The target is a histidine kinase from Tenacibaculum, possibly a single domain of it.

Target sequence: MIQPNLTYIQKLANGDKDFEQQLLAVIQKEFPTEKTLYFNLLKEKKYNELAELIHKIKHKFTILGLEKETILASNFEKDIKEQNFNLQEKFETILNTISDFLTTI

Starting nanobody, numbered sequentially along the chain: QVQLQESGGGLVQAGGSLRLSCAASGNIDDIIMMGWYRQAPGKEREFVASIFDGTSPLYADSVKGRFTISRDNAKNTVYLQMNSLKPEDTAVYYCAVDLYYLEGGFRLSIYWGQGTQVTVSS

Predicted starting complex, target first:
């Protein structure tokens, strides 16, 4: 089950609400652009750039408390460089789940 | 396992500048965040600036426009350029590095520097 959460952010912030709000705002601003870029790079078959983008996106998985999904993204990052797309549907499901989560906070 | 080498602190007059650096070495896989916190005498440690790999930098309101954080991923080093320093910036500045390992499952580890004194005289 894919359950984005604020546990990492809250632990790192240690009570600093300004830090929490700033980090969430950055993710809310940047993640939609990164998701769009992901699909564009995939469509254009720019796999090296796509792997670099997946590397950055997976850190937002970590920030949103998605530990198992970070492992999946790391594997997908490596797979993309070898044109192995076995994890593509699972990765994109995570992207959509994060999009939905960001609308609720 | 991971060692942080901080440098760049010191004594400076108000209006001056300092540049802090923090280099991480040792068993490093992926660094998700590098940042700076500070603690003035009699106060709690407070957030100053952070930079996550892949995100825009974050700043405390008290330092926005005066401080700039940057990161050199090839050297696992974070920098804090501190301009227009004020006596209120006097504190011990701590580097923080958060990283994860995928060996044997997902594991996060945060490391703290020993701190460097910044003193801003009026």
């Amino acid at each position: 089950m894919i359950q984005p959460n604020l546990t990492y952010i809250q632990k790192l912030a240690n009570g600093d609400k300004d830090f929490e709000q700033q980090l969430l705002a950055v993710i809310q601003k940047e993640f939609p652009t990164e998701k769009t870029l992901y699909f564009n790079l995939l469509k254009e078959k720019k796999y090296n750039e796509l792997a670099e983008l997946i590397h950055k996106i997976k850190h937002k998985f970590t920030i949103l408390g998605l530990e198992k999904e970070t492992i999946l993204a790391s594997n997908f990052e490596k797979d993309i460089k070898e044109q192995n797309f076995n994890l593509q549907e699972k990765f994109e499901t995570i992207l959509n789940t994060i999009s939905d989560f960001l609308t609720t906070i | 396992q991971v060692q942080l080498q901080e440098s760049g602190g010191g004594l400076v007059q108000a209006g001056g500048s300092l540049r802090l650096s923090c280099a991480a070495s040792g068993n490093i896989d992926d660094i998700i965040m590098m940042g700076w916190y500070r603690q003035a005498p009699g106060k709690e440690r407070e957030f100053v600036a952070s930079i996550f790999d892949g995100t825009s930098p974050l700043y405390a309101d008290s330092v926005k426009g005066r401080f700039t954080i940057s990161r050199d991923n090839a050297k696992n080093t974070v920098y804090l350029q501190m301009n227009s320093l004020k006596p209120e910036d006097t504190a011990v500045y701590y580097c923080a590095v958060d990283l994860y390992y995928l060996e044997g499952g997902f594991r996060l580890s945060i490391y703290w520097g020993q701190g460097t004194q910044v003193t801003v005289s009026s």

All structures and binding effects described here come from computation, not experiment.

## Design 1: M33→F/D53→N/L58→I

In the starting binder, M33 in CDR1 rested on the target's L12. In CDR2, D53 hydrogen-bonded to target H55 and H59, and L58 lay against Q22, L23 and V26.

The triple mutant scored below the start, which remained the incumbent. F33 still reached only L12, I58 traded V26 for F19, and N53 lost both hydrogen bonds. The salt bridge from binder D30 to target K58 also disappeared. Those polar losses may have mattered, but no single mutation can be blamed.

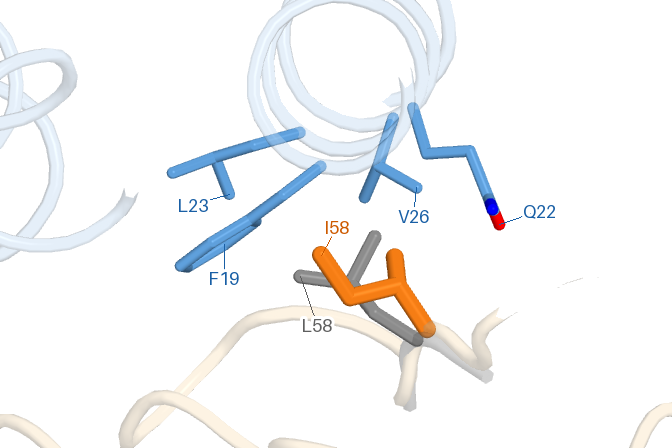
L58→I beside target F19, Q22, L23 and V26, with the old side chain gray, the new one orange and target residues blue. Here and below, any dashes link polar atoms that lie close in one sampled model; the discussion ignores those that don't recur across predictions.

## Design 2: D53→N

Here only D53 changed, removing a negative charge next to the target's H55 and H59.

This design also scored below the incumbent. N53 hydrogen-bonded to both histidines, but its backbone bond to H59 was gone, as was the bond from binder Y100 to H59. In this setting, the amide seems to have unsettled the network around that histidine.

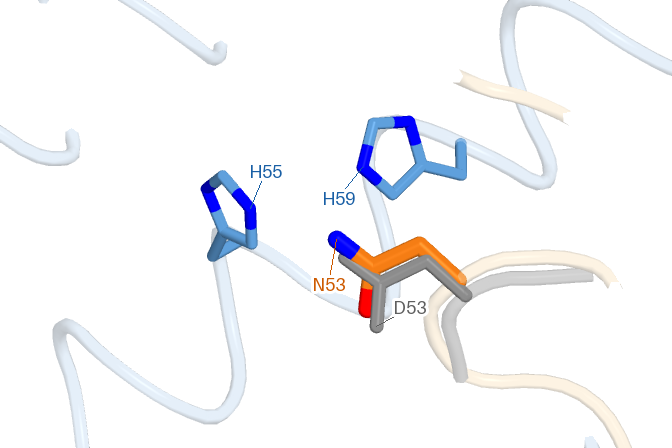
D53→N with target H55 and H59.

## Design 3: F106→W

The binder's F106, in CDR3, lay across target T62, E67, T70 and I71.

Tryptophan scored below phenylalanine. Despite its size, it kept only the contact with E67, suggesting that the larger ring could not settle onto this helical surface.

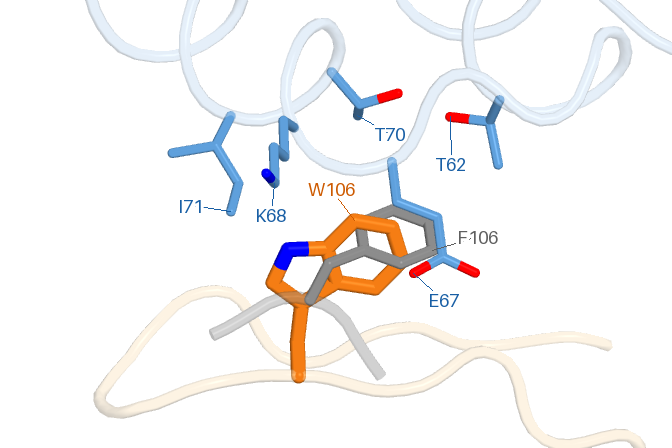
F106→W with target T62, E67, K68, T70 and I71.

## Design 4: G105→M

The neighboring binder residue, G105, just grazed the target's I71.

The mutant came in below the incumbent. M105 found no lasting contact, although binder L108 picked up T62. The contacts don't explain the drop; perhaps the loop benefits from glycine's flexibility.

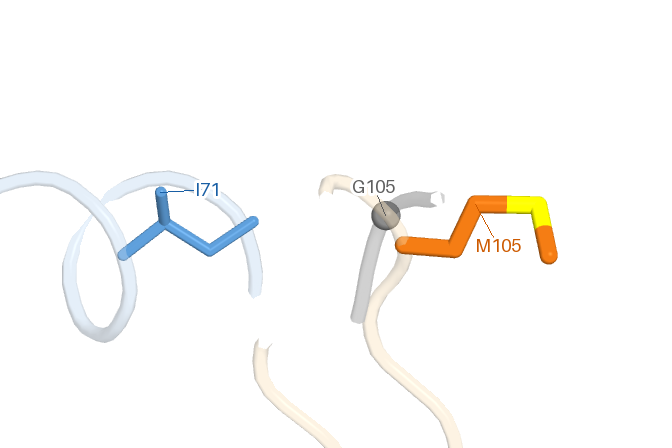
G105→M near target I71.

## Design 5: S50→P/Y59→R/D98→Q

In CDR2, S50 brushed the target's F19, and the backbone of Y59 hydrogen-bonded to Q22. In CDR3, D98 touched and hydrogen-bonded to target Y8.

The design scored about level with the incumbent and was not adopted. R59 and Q98 preserved the old interactions, P50 leaned on F19, and the binder's framework F47 gained D16 and D18. The added contacts brought no net benefit, and the bond to Y8 evidently did not need an acid.

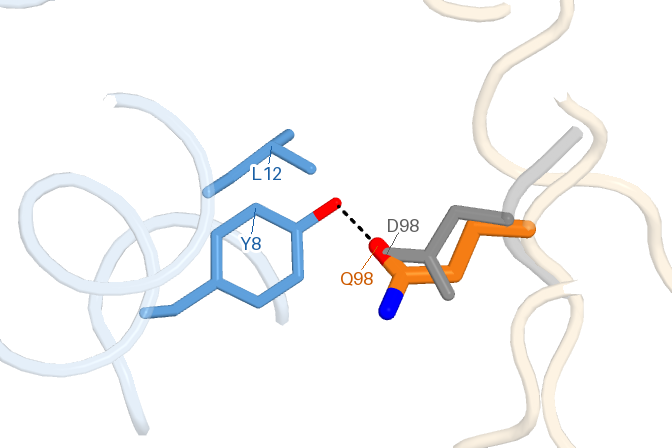
D98→Q with target Y8 and L12.

## Design 6: D30→Y/F52→W/Y100→R

Binder D30 formed the salt bridge with target K58, while F52 in CDR2 sat among Y8, L12, F19, L23 and I63. Y100 in CDR3 hydrogen-bonded to H59 and lay against H59, T62 and T70.

This combination scored far below the incumbent. Y30 gave up the salt bridge for a bond to H59, W52 lost F19, and R100 retained only T62. Removing an acid and adding a base near target K58 may have been unfavorable, though the mutations can't be separated.

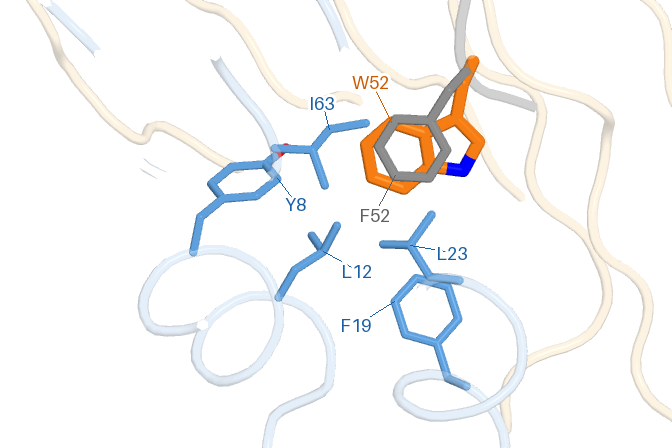
F52→W among target Y8, L12, F19, L23 and I63.

## Design 7: F52→S/Y59→V/L108→A

All three binder side chains got smaller. F52 had filled the target's hydrophobic patch, Y59 had made a backbone bond to Q22, and L108 had rested on Y8.

The result fell far below the incumbent. S52, V59 and A108 only skimmed target I63, Q22 and K11, respectively, and the bridge to K58 broke. Leaving the hydrophobic patch unfilled is a likely contributor.

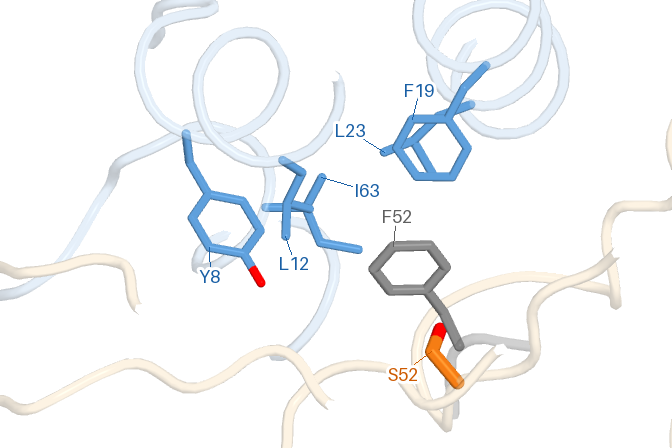
F52→S with target Y8, L12, F19, L23 and I63.

## Design 8: I32→Q/L58→Q/F106→Y

Three nonpolar binder residues gained polar groups: I32, which touched target H59 and T62; L58, beside Q22, L23 and V26; and F106, on the surface running from T62 to I71.

The design scored below the incumbent. Q32 made new hydrogen bonds to H59, Q58 traded V26 for F19, and Y106 lost T62. Binder F52 also let go of F19. Burying polar groups means stripping away their water, a cost the new bonds may not have repaid.

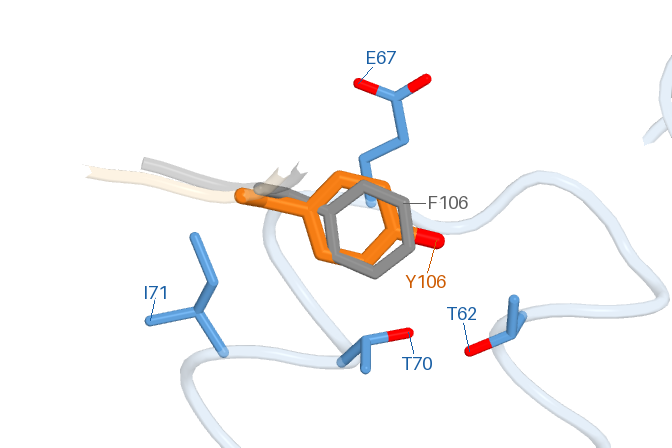
F106→Y with target T62, E67, T70 and I71.

## Design 9: L58→E

This mutation put an acid where the binder's leucine had met target Q22, L23 and V26.

It scored far below the incumbent, and no reliable binding pose emerged. There are thus no new contacts to interpret, but a charge would plausibly be hard to bury against L23 and V26.

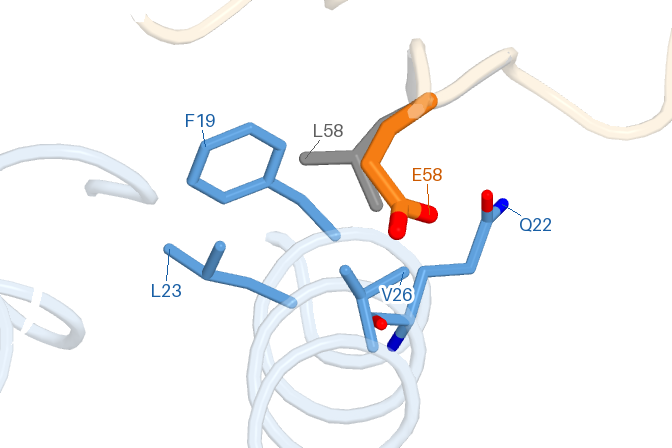
L58→E laid onto the incumbent's pose, with target F19, Q22, L23 and V26.

## Design 10: S56→P

S56 in CDR2 hydrogen-bonded to the target's E30 through both its backbone and its side chain.

Proline scored below serine. With neither a backbone NH nor a hydroxyl to donate, P56 merely brushed V26 and E30. The backbone bonds from binder D53 to H59 and from G54 to K60 vanished too, so the disturbance probably spread along the loop.

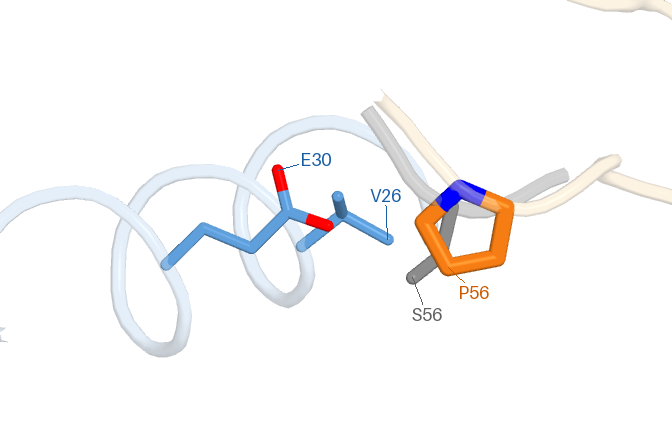
S56→P beside target V26 and E30.

## Design 11: Y100→N

A small amide replaced the binder tyrosine that spanned target H59, T62 and T70.

The incumbent stayed ahead, with this design scoring below it. N100 hydrogen-bonded to T62 but reached neither H59 nor T70, while binder D30 picked up a bond to H59. A short polar side chain may cover this surface too poorly.

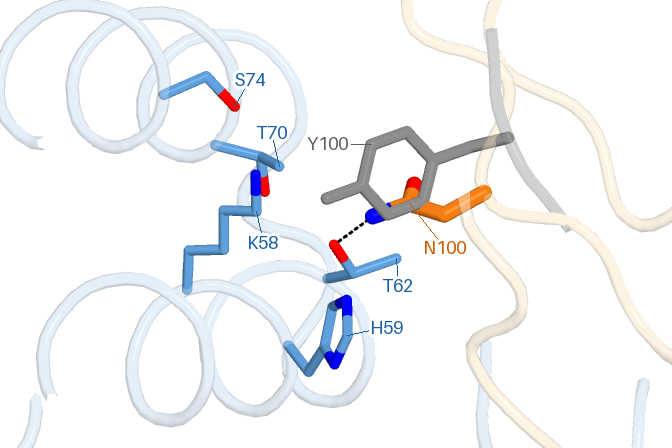
Y100→N with target K58, H59, T62, T70 and S74.

## Design 12: S56→N/Y59→P/Y100→H

Each of these binder residues supplied hydrogen bonding: S56 to target E30, Y59 to Q22, and Y100 to H59.

Together the mutations scored far below the incumbent, and the complex could not be modelled with confidence. Proline may have distorted the backbone at 59, but the cause is unresolved.

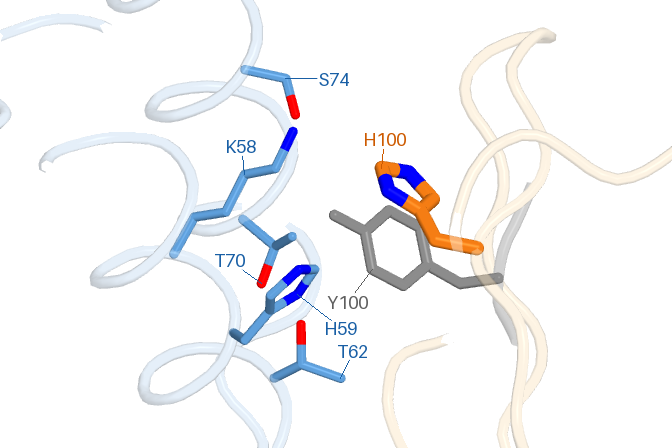
Y100→H with target K58, H59, T62, T70 and S74.

## Design 13: F106→T

The binder ring lying on target T62, E67, T70 and I71 became a small, branched side chain.

Threonine scored below the incumbent. It made only glancing contact with E67, and the binder's D30 bridge to K58 and Y100 bond to H59 were lost. Since tryptophan also fell short, this site appears sensitive to shape as well as size.

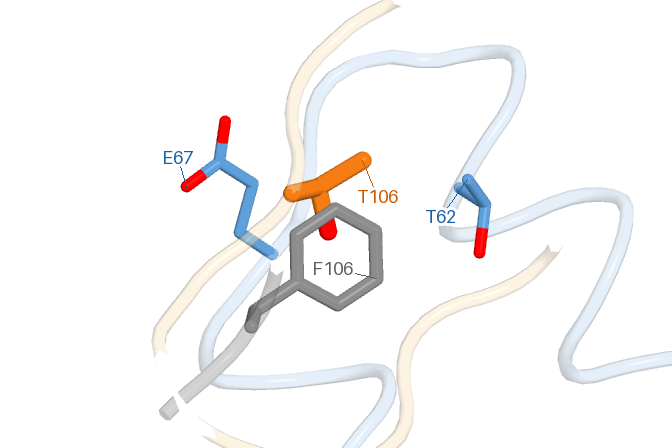
F106→T with target T62 and E67, the old binder laid onto the new pose.

## Design 14: D53→N/L58→I/Y100→L

Binder D53 had bonded to target H55 and H59, L58 had lain along Q22, L23 and V26, and Y100 had covered H59, T62 and T70.

This design scored above the start and became the incumbent, carrying all three mutations forward. N53 kept a bond to H59, I58 met F19 and Q22, and L100 only lightly touched the tyrosine's old partners. Elsewhere in the binder, D30 gained a bond to H59, L102 reached T70, and L108 reached T62.

The smaller, nonpolar leucine may have let its neighbors settle closer. D53→N had been unfavorable alone, so the gain seems to depend on its companions.

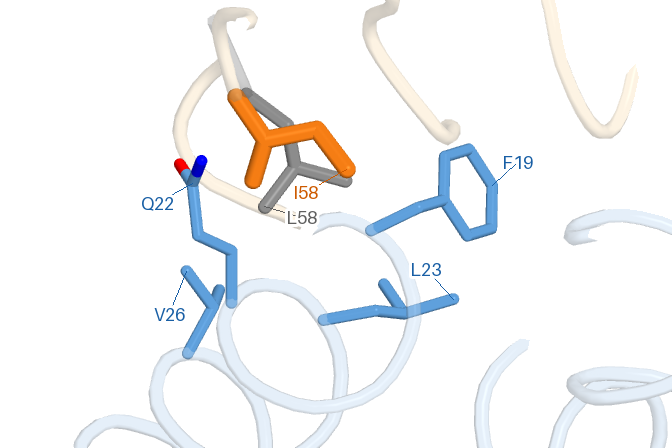
L58→I with target F19, Q22, L23 and V26.

## Design 15: M33→F

In the new incumbent, binder M33 still touched only the target's L12.

Phenylalanine scored above methionine, and the design took over as incumbent. F33 spread across L12, F19, L23 and I63. Binder F52 left Y8, L12 and F19 and moved onto H59 and K60, while N53 bonded to the backbone of K56. The new ring apparently took over the hydrophobic patch, freeing F52 to cover adjacent surface.

This sequence differs from design 1 only by Y100→L. That design scored below the start, with F33 confined to L12, so leucine at 100 made the difference in this background.

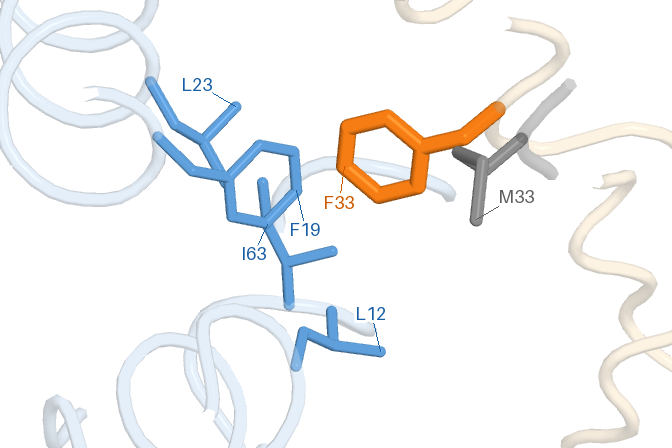
M33→F among target L12, F19, L23 and I63.

## Design 16: D30→N/Y59→N/F106→R

By now, binder D30 bonded to target H55 and H59 as well as bridging to K58. Y59 grazed Q22, and F106 rested on T62, E67 and T70.

The design scored far below the incumbent, and its pose shifted. N30 had no stable partner, N59 made a backbone bond to Q22, and R106 held only E67. Binder F33 withdrew from L23 and I63. Losing either the acid or the ring could have contributed.

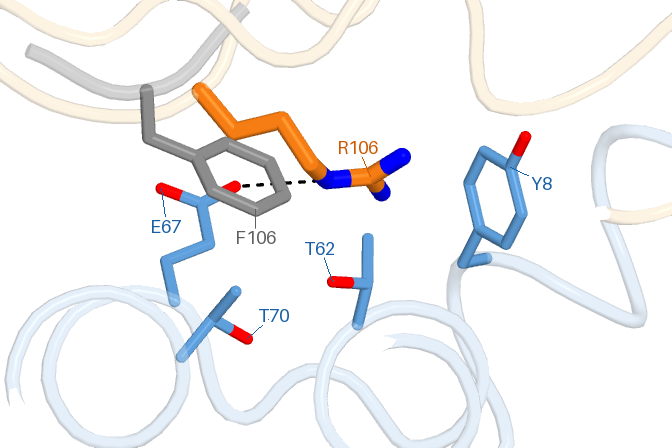
F106→R with target Y8, T62, E67 and T70.

## Design 17: I32→N

I32, next to F33 in the binder's CDR1, sat against target H59 and T62.

Asparagine landed far below the incumbent, despite hydrogen-bonding to Y8 and H59. Binder F33 lost L23 and I63, and F52 slid back toward Y8 and L12. The isoleucine probably helps hold both rings in their new arrangement.

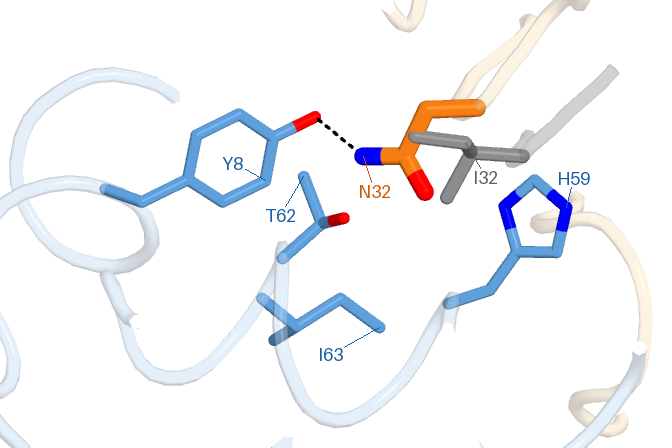
I32→N with target Y8, H59, T62 and I63.

## Design 18: F106→N

An amide replaced the binder's F106, which covered target T62, E67 and T70.

The mutant scored far below the incumbent. N106 made no persistent contact, and once again binder F33 lost L23 and I63 while F52 returned to Y8 and L12. This suggests that the CDR3 ring supports packing well beyond its own site.

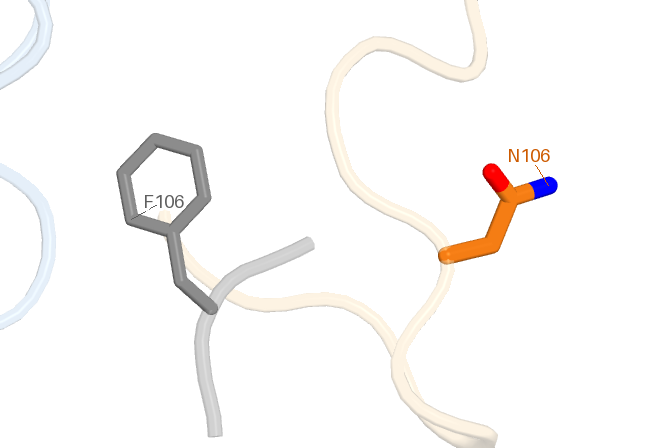
F106→N, with the old binder laid onto the new pose and no target residue close enough to draw.

## What the target wants

The best was design 15, carrying M33→F/D53→N/L58→I/Y100→L. It scored far above the start and had a confidently predicted interface.

Final sequence: QVQLQESGGGLVQAGGSLRLSCAASGNIDDIIFMGWYRQAPGKEREFVASIFNGTSPIYADSVKGRFTISRDNAKNTVYLQMNSLKPEDTAVYYCAVDLLYLEGGFRLSIYWGQGTQVTVSS

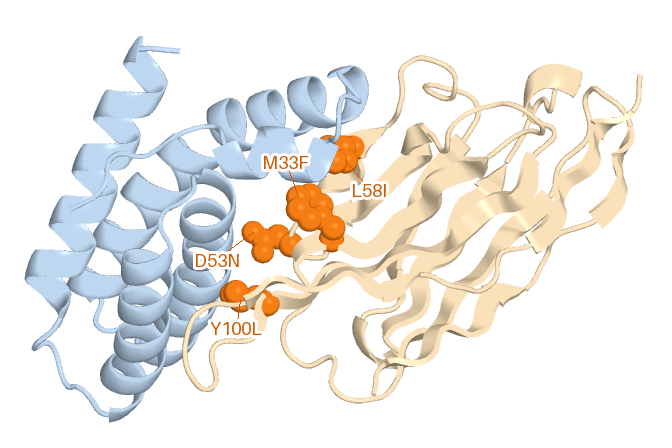
The final complex, with the target pale blue, the binder pale orange and the mutated side chains as orange spheres.

The predictions favor nonpolar coverage of the target's L12, F19, L23 and I63. Binder F33 does this best when accompanied by L100, with F52 extending toward V26, H59 and K60, and with F47 and I58 also resting on F19. A second nonpolar group, I32, L100, L102, F106 and L108, covers the region around target T62 and T70. At 106, phenylalanine was preferred to larger and smaller replacements alike.

The favored polar contacts are an acid at binder 30 for target K58 and the nearby histidines, and a hydrogen-bond donor at 56 for E30. N53, bonding to target H59 and the K56 backbone, was part of an improvement only alongside I58 and L100.

The predictions argue against a charge at binder 58, proline at 56, and small polar residues at 32, 100 or 106. Extra hydrogen bonds did not make up for disturbed nonpolar packing, and a mutation that appeared in a low-scoring design could still help in a different background.